Minibinder variants against a DUF596 domain-containing protein

The target was a DUF596 domain-containing protein, with this sequence: MNQISAILKIFQEWHENMGLEYLWYASDDELTRFYPELEIEYDPDTAFFKALEALLKSGDKCLFYNLNSEEPSRDGEHLAGTPEEQLALLKEVWIGKAEMDKMDEENGYLGWYFLMFCPYSLAHKIYDESGNFVKWWHAE

The starting binder, which served as the first template, was: MLTKEEAERIIERLKKADKEAPEEIPRLEAEGKLSSLEAAELYSAARRSYRDAYRKTEKLEKQ

A model of the two together, with the target as the first chain:
């Protein structure tokens, strides 16, 4: 099992319907806790974006604007463009592990960057029991 | 209009509730009392409440 597949497995099994910060936790601290013998090929930031790319390309996930965006009225609006274009927008505002860890320590809150600054959320397609699409939903 | 002290008290209570959610919600989900979507909705509600209160305090300080 490669690094990206391990991250996606943690996210799918433990963090279903959760926000972007839980994909980050799966890419960072949780990866070595769940799979201590796994060969690590990518740093956490790179691994996160490769895992996110796979999710966006699945067709069941998308990035949405959230209340942290410069225009809060866009909360819940689907980002335009391809998975690659959406990733590029997130990369423009991404601060990296060192700065995220610093924010978490300073504020006593895990995931501070995602709570207060990241303008995008991971949205999920929600299906009913018959397999019919119901709605997109994103965690805050 | 809230005073700064009142806002800080409300924010601290909301921060505590948001921090406690990760201890209780996974247990309820594992017991079958919540679906994964319901659990995610509760996490999101706690985070939004804390975030919104924090942002209002920042705006009060700018006034």
């Amino acid at each position: 099992m490669n690094q990206i597949s391990a991250i996606l497995k943690i996210f799918q099994e433990w963090h279903e319907n959760m926000g972007l910060e839980y994909l980050w936790y799966a890419s960072d601290d949780e990866l070595t806790r769940f799979y201590p013998e796994l060969e690590i090929e990518y740093d956490p930031d790179t691994a996160f974006f490769k895992a996110l790319e796979a999710l966006l390309k699945s067709g069941d996930k998308c990035l949405f604007y959230n209340l942290n965006s410069e225009e809060p009225s866009r909360d819940g609006e689907h980002l335009a463009g391809t998975p690659e274009e959406q990733l590029a927008l997130l990369k423009e505002v991404w601060i990296g592990k060192a700065e995220m860890d610093k924010m978490d320590e300073e504020n006593g809150y895990l995931g501070w960057y995602f709570l207060m600054f990241c303008p995008y959320s991971l949205a999920h397609k929600i299906y009913d029991e018959s397999g019919n699409f119901v709605k997109w939903w994103h965690a805050e | 209009m809230l005073t700064k002290e009142e806002a800080e008290r409300i924010i601290e209570r909301l921060k505590k509730a948001d921090k406690e959610a990760p201890e209780e919600i996974p247990r309820l989900e594992a017991e079958g009392k919540l679906s994964s979507l319901e659990a995610a909705e509760l996490y999101s509600a706690a985070r939004r409440s804390y975030r919104d209160a924090y942002r209002k305090t920042e705006k009060l300080e700018k006034q």

All structures and binding effects described here were computed, not measured.

The first step changed binder Leu37 to Met and was predicted to be harmless, with no clear gain. Leu37, in the second helix, lay against target Ile126 and Trp137. Methionine kept both contacts and also reached target Asn17, suggesting that a flexible hydrophobic chain of similar size could do the same job. The template kept leucine.

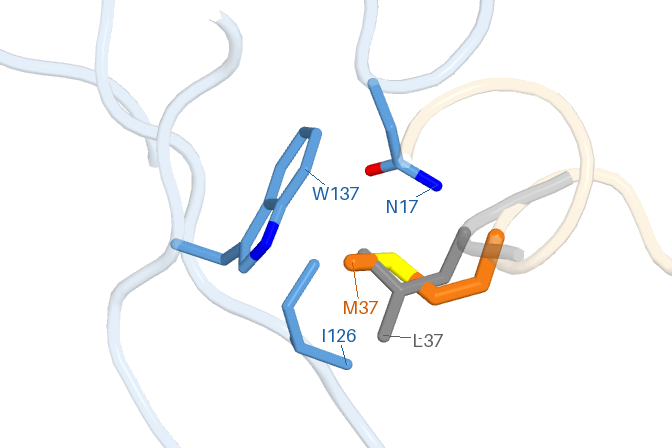
Binder Leu37 to Met, with the old side chain in gray, the new one in orange, and target Asn17, Ile126 and Trp137 in blue. Throughout, dashed lines are the polar contacts of just the one model drawn; some don't hold up in repeat predictions, and the text doesn't count them.

Leu37 to Pro together with Arg48 to Lys came out far behind in the prediction. In the template, Leu37 covered target Ile126 and Trp137, while Arg48 rested on target Leu67 and formed a salt bridge with Glu140. The variant could not be placed reliably on the target. Proline may have distorted the second helix, but this step alone could not separate the mutations.

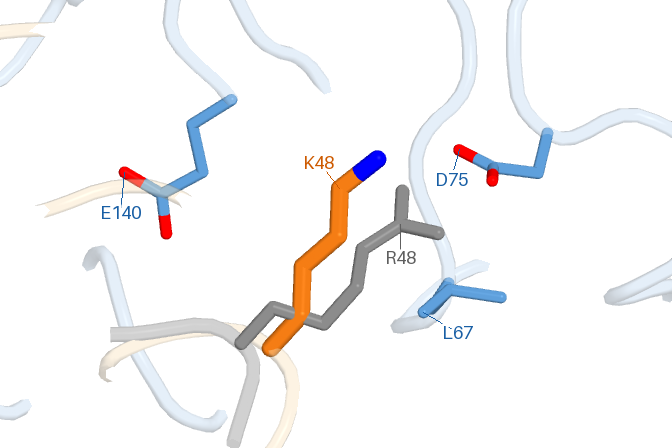
Binder Arg48 to Lys, with target Leu67, Asp75 and Glu140.

With Leu37 to Val and Tyr54 to Arg, the modelled interaction got much weaker, and no dependable bound structure emerged. Valine is shorter than leucine and less suited to a helix, while arginine put a charge where the Tyr54 ring had lain against target Trp112 and Met116. Either mutation could have spoiled hydrophobic packing.

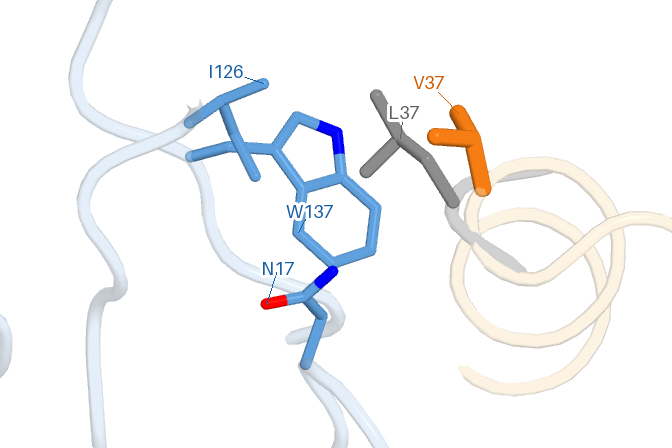
Binder Leu37 to Val, with target Asn17, Ile126 and Trp137.

Tyr50 to Phe was predicted to be very helpful, and this variant became the template. Both rings, projecting from the second helix, sat among target Tyr109, Trp112 and Leu115. Elsewhere, binder Glu41 gained a salt bridge to target Lys135, while binder Ser44 lost touch with target Ala139 and binder Arg47 lost its hydrogen bond to target Tyr109. A plausible reading is that this largely nonpolar patch preferred a ring with no hydroxyl to bury.

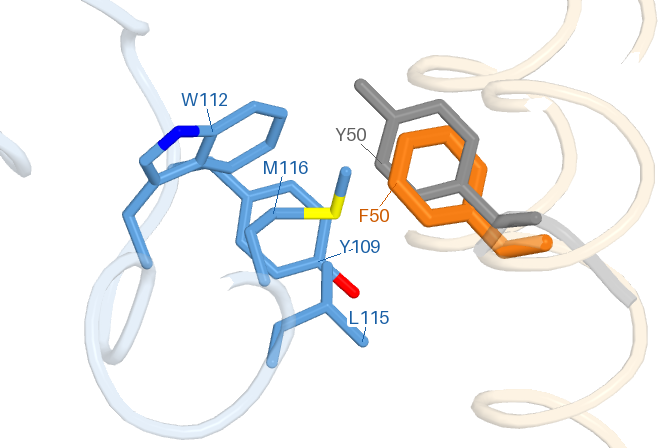
Binder Tyr50 to Phe, with target Tyr109, Trp112, Leu115 and Met116.

The next step, Arg47 to Pro, made the modelled interaction far weaker. The arginine had formed a salt bridge with target Glu21, leaned on Leu115 and hydrogen-bonded to the backbone of Glu140. The variant had no trustworthy placement. Besides removing that side chain, proline probably disrupted the middle of the second helix, since it cannot donate a backbone hydrogen bond.

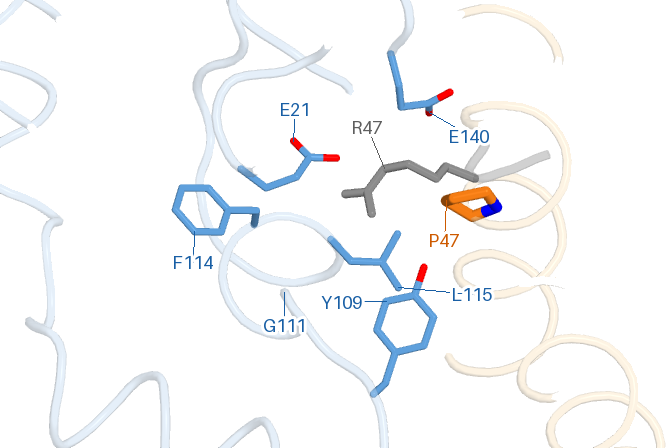
Binder Arg47 to Pro, with target residues including Glu21, Leu115 and Glu140.

Glu41 to Tyr was predicted to be very harmful. From the second helix, the glutamate had paired with target Lys135 and rested against Trp137. With tyrosine, the binder's position on the target became uncertain, so the lost charge and the added bulk remained only possible explanations.

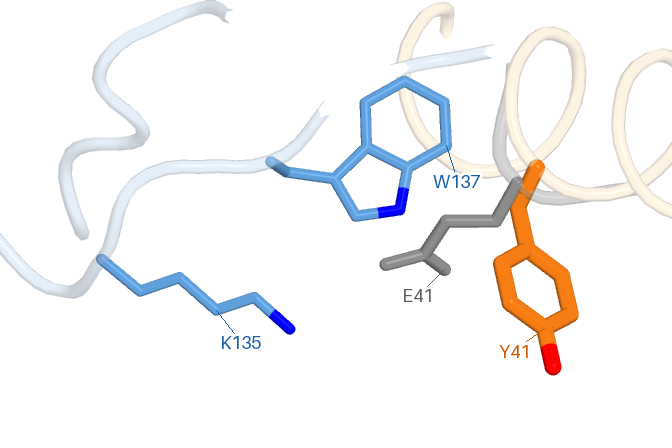
Binder Glu41 to Tyr, with target Lys135 and Trp137.

In the first helix, Asp18 to Leu came out behind in the prediction. Aspartate had both touched target Tyr109 and hydrogen-bonded to it. Leucine lay against Tyr109 and Leu115 but could not make that bond. Binder Lys15, Lys19 and Tyr43 picked up packing contacts, whereas Phe50 lost its contact with target Tyr109 and Arg51 with target Leu115. The added nonpolar contact apparently did not repay these losses.

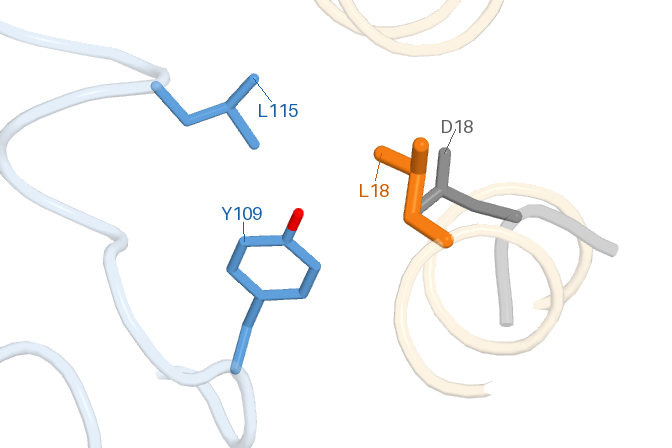
Binder Asp18 to Leu, with target Tyr109 and Leu115.

Arg48 to Lys, now made alone, left the modelled interaction about the same and was not adopted. In this template the arginine formed a salt bridge with target Asp75, whereas lysine lay against target Glu140. Either basic residue seemed acceptable, which pointed to Pro37 as the likelier cause of the earlier paired result.

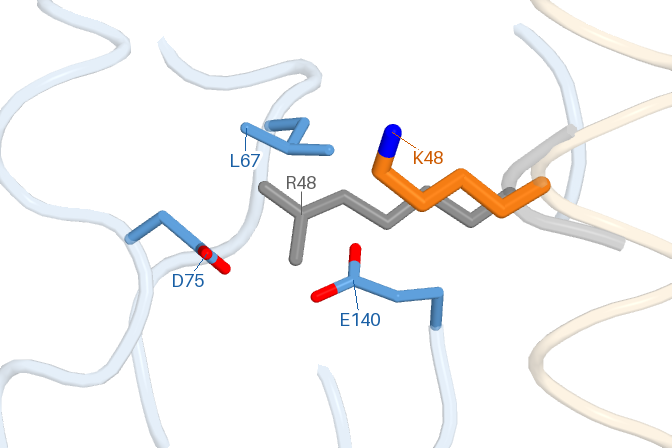
Binder Arg48 to Lys, beside target Leu67, Asp75 and Glu140.

Combining Leu37 to Tyr with Arg47 to Asn was predicted to be strongly harmful. Tyr37 still met target Trp137 but no longer Ile126. Asn47 hydrogen-bonded to target Tyr109 in place of arginine's links to Glu21, Leu115 and Glu140. The salt bridge from binder Glu41 to target Lys135 also disappeared. Both positions gave up contacts, so neither could be singled out.

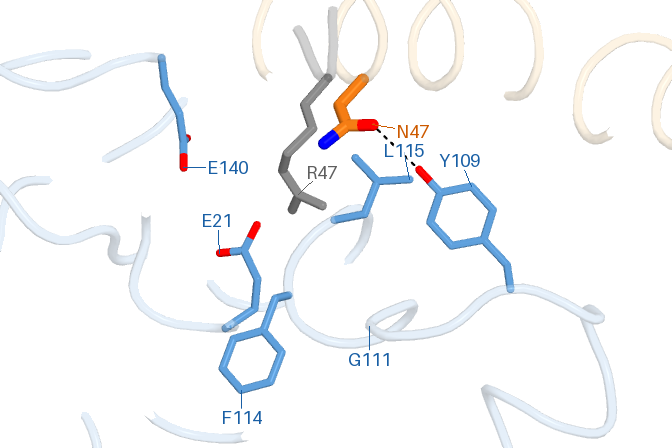
Binder Arg47 to Asn, with target residues including Glu21, Tyr109, Leu115 and Glu140.

After Tyr54 to His, the modelled interaction got much weaker. Histidine touched the same target residues as tyrosine, Trp112 and Met116, and binder Arg47 even regained its hydrogen bond to target Tyr109. The contacts therefore did not explain the result. Perhaps the smaller, more polar ring covered this hydrophobic surface less well.

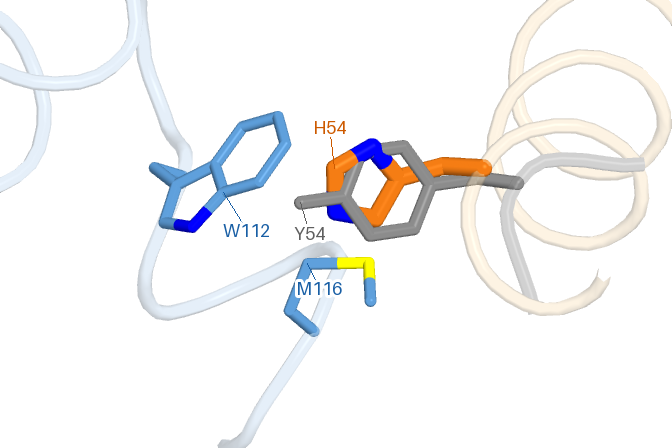
Binder Tyr54 to His, with target Trp112 and Met116.

Phe50 to Asp fell far behind the template in the prediction. Aspartate touched and hydrogen-bonded to target Tyr109 but gave up the ring's contacts with Trp112 and Leu115. The salt bridges of binder Glu41 and Arg48 were lost too. A small charged group, costly to strip of water, was probably a poor match for this patch.

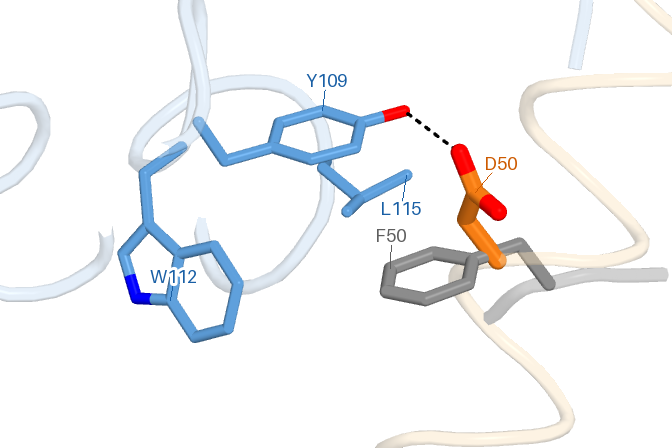
Binder Phe50 to Asp, with target Tyr109, Trp112 and Leu115.

Leu37 to Arg was predicted to be highly harmful, and it yielded no reliable complex. Leucine's partners, target Ile126 and Trp137, were hydrophobic, and target Lys135 was nearby. Since the long side chain of methionine had been tolerated, the positive charge seemed the likelier problem.

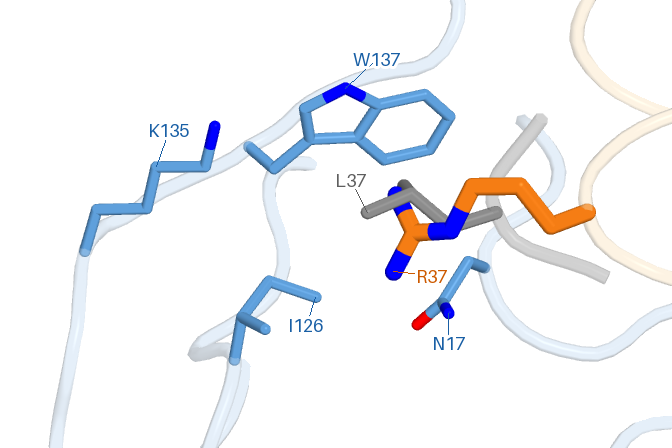
Binder Leu37 to Arg, with target Asn17, Ile126, Lys135 and Trp137.

Changing Arg47 to His weakened the modelled interaction. Like asparagine, histidine hydrogen-bonded to target Tyr109 and let go of Glu21, Leu115 and Glu140. Binder Glu41 and Arg48 also lost their salt bridges. The new bond seemed too little compensation for arginine's reach and charge, and the template still carried only Tyr50 to Phe.

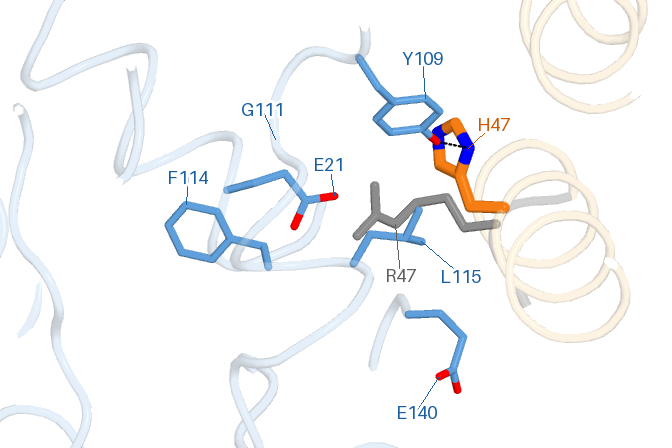
Binder Arg47 to His, with target residues including Glu21, Tyr109, Leu115 and Glu140.

Pro22 to Glu came out ahead in the prediction and was carried into the template. The proline, in the first helix, had made no consistent contact with the target, while glutamate hydrogen-bonded to target Tyr109. The gain may have come from that bond, from a more regular helix once proline was gone, or from both.

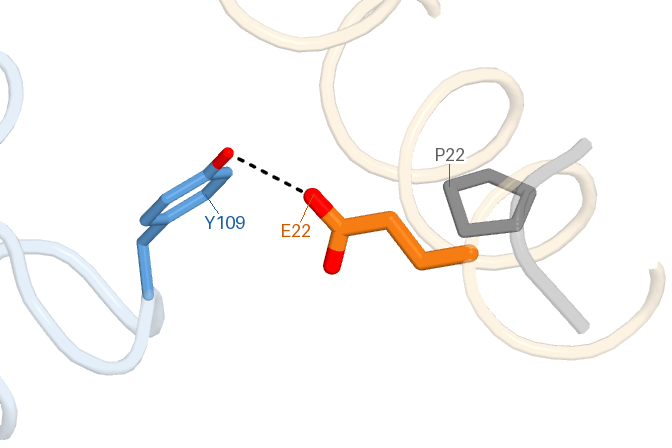
Binder Pro22 to Glu, with target Tyr109.

When Pro26 to Phe was paired with Arg47 to Val, the modelled interaction got stronger, and both mutations joined the template. Pro26 had no lasting target contact, but phenylalanine reached from the first helix to target Met18 and Tyr22. Val47 only grazed target Tyr109, Leu115 and Glu140, giving up the salt bridge to Glu21. That target glutamate instead took a hydrogen bond from binder Tyr43. Binder Lys15 also gained contact with target Trp112, while Arg48 lost its bridge to target Asp75. The new aromatic packing may have outweighed the loss of arginine, but neither mutation was tested alone.

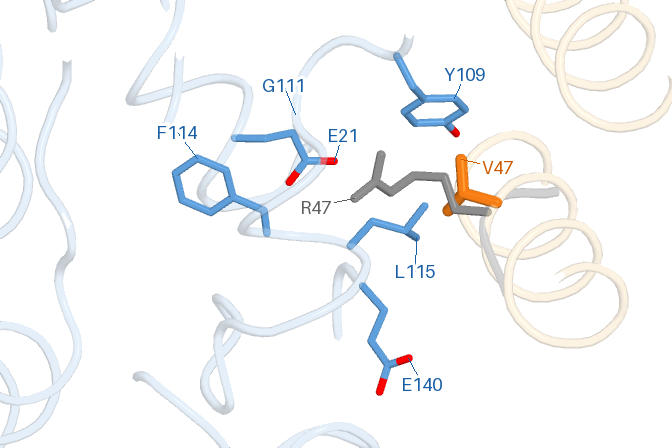
Binder Arg47 to Val, with target residues including Glu21, Tyr109, Leu115 and Glu140.

Ala40 to Gly was predicted to be harmful. The alanine methyl group, on the second helix, had fitted against target Asn17 and Trp137, whereas glycine merely brushed Met18, Trp137 and Ala139. Removing the methyl probably left a small gap and may also have loosened the helix.

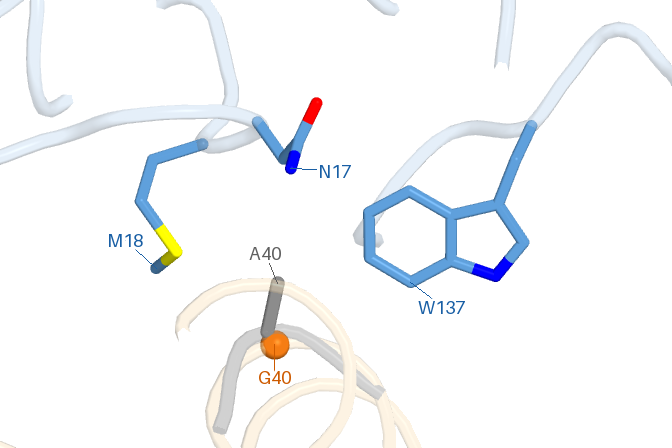
Binder Ala40 to Gly, with target Asn17, Met18 and Trp137.

The prediction put Ser36 to Tyr far behind. Serine, near the start of the second helix, had hydrogen-bonded to target Glu16 and Asn17. Tyrosine bonded to the Glu16 backbone and lay against Glu16 and Met18, leaving Asn17 behind. Binder Glu22 and Tyr43 lost their hydrogen bonds, and Ala40 parted from target Asn17. Such scattered losses suggested that the large ring had shifted the binder.

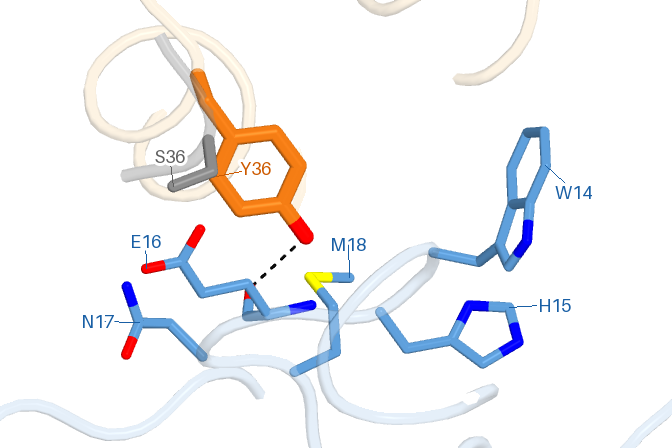
Binder Ser36 to Tyr, with target residues including Glu16, Asn17 and Met18.

Asp18 to Phe with Leu37 to Phe made the modelled interaction much weaker. Phe18 lay on target Tyr109 and Leu115 without aspartate's hydrogen bond, much as leucine had. Phe37 met target Asn17 and Trp137 but lost Ile126. Despite some new packing elsewhere, binder Ser36 lost its bond to target Asn17, and binder Glu41 its bridge to target Lys135. Either ring, or both, could have been responsible.

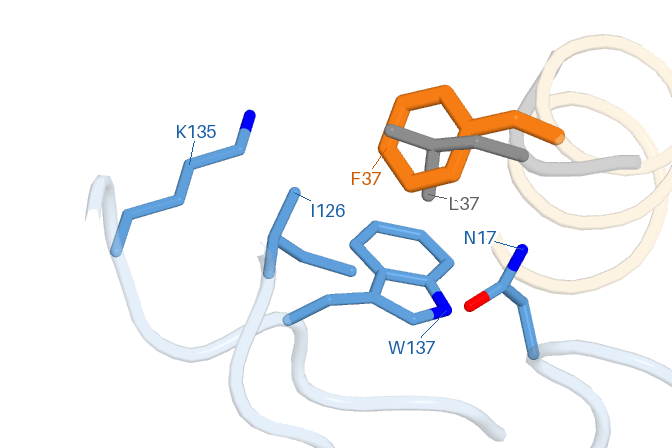
Binder Leu37 to Phe, with target Asn17, Ile126, Lys135 and Trp137.

Phe50 to Val was predicted to be very harmful. Valine kept contact with target Leu115 but did not reach Tyr109 or Trp112, and binder Glu22, Glu41 and Arg55 lost polar contacts. Being hydrophobic was apparently not enough here, as the patch seemed to need the breadth of a ring.

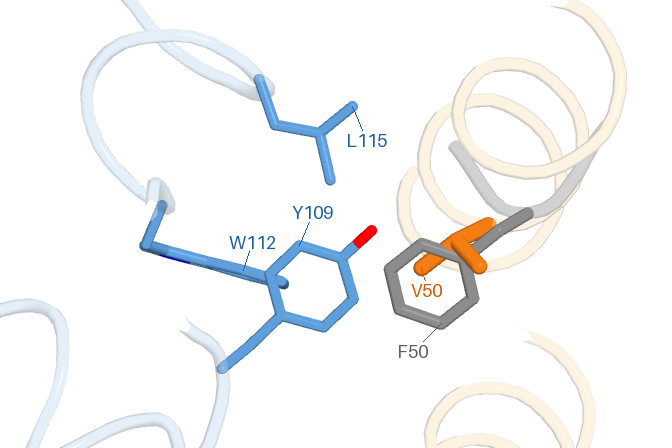
Binder Phe50 to Val, with target Tyr109, Trp112 and Leu115.

The best design overall carried Pro22 to Glu, Pro26 to Phe, Arg47 to Val and Tyr50 to Phe. It came out far ahead of the starting binder in the prediction, with a confidently modelled interface.

Its sequence was: MLTKEEAERIIERLKKADKEAEEEIFRLEAEGKLSSLEAAELYSAAVRSFRDAYRKTEKLEKQ

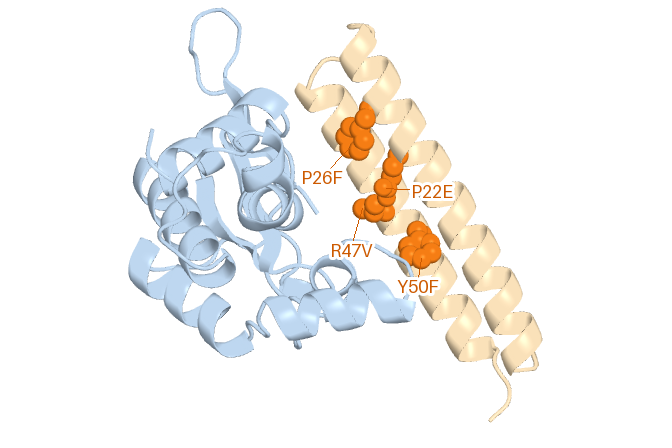
The whole final complex, with the target in pale blue, the binder in pale orange, and side chains that differ from the start as orange spheres.

Taken together, the predictions favored a binder with well-fitted hydrophobic side chains along its second helix. These were phenylalanine at position 50 against target Tyr109, Trp112 and Leu115, tyrosine at 54 against Trp112 and Met116, leucine or methionine at 37 against Ile126 and Trp137, and alanine at 40 against Asn17 and Trp137. Around them, the predictions favored a small hydrogen-bonding serine at 36 for target Glu16 and Asn17, glutamate at 41 for target Lys135, and acidic residues at 18 and 22 for target Tyr109. Binder position 48 accepted arginine or lysine. At 47, arginine was preferred to histidine, and valine was supported only alongside Phe26, which covered target Met18 and Tyr22.

The predictions argued against proline in the second helix, a charge at 37 or 50, smaller side chains at 40, 50 or 54, bulky rings at 36 or 41, and trading the hydrogen bond of binder Asp18 for nonpolar contact. Aromatic residues at 37 also looked unfavorable, though they were only seen in paired mutations.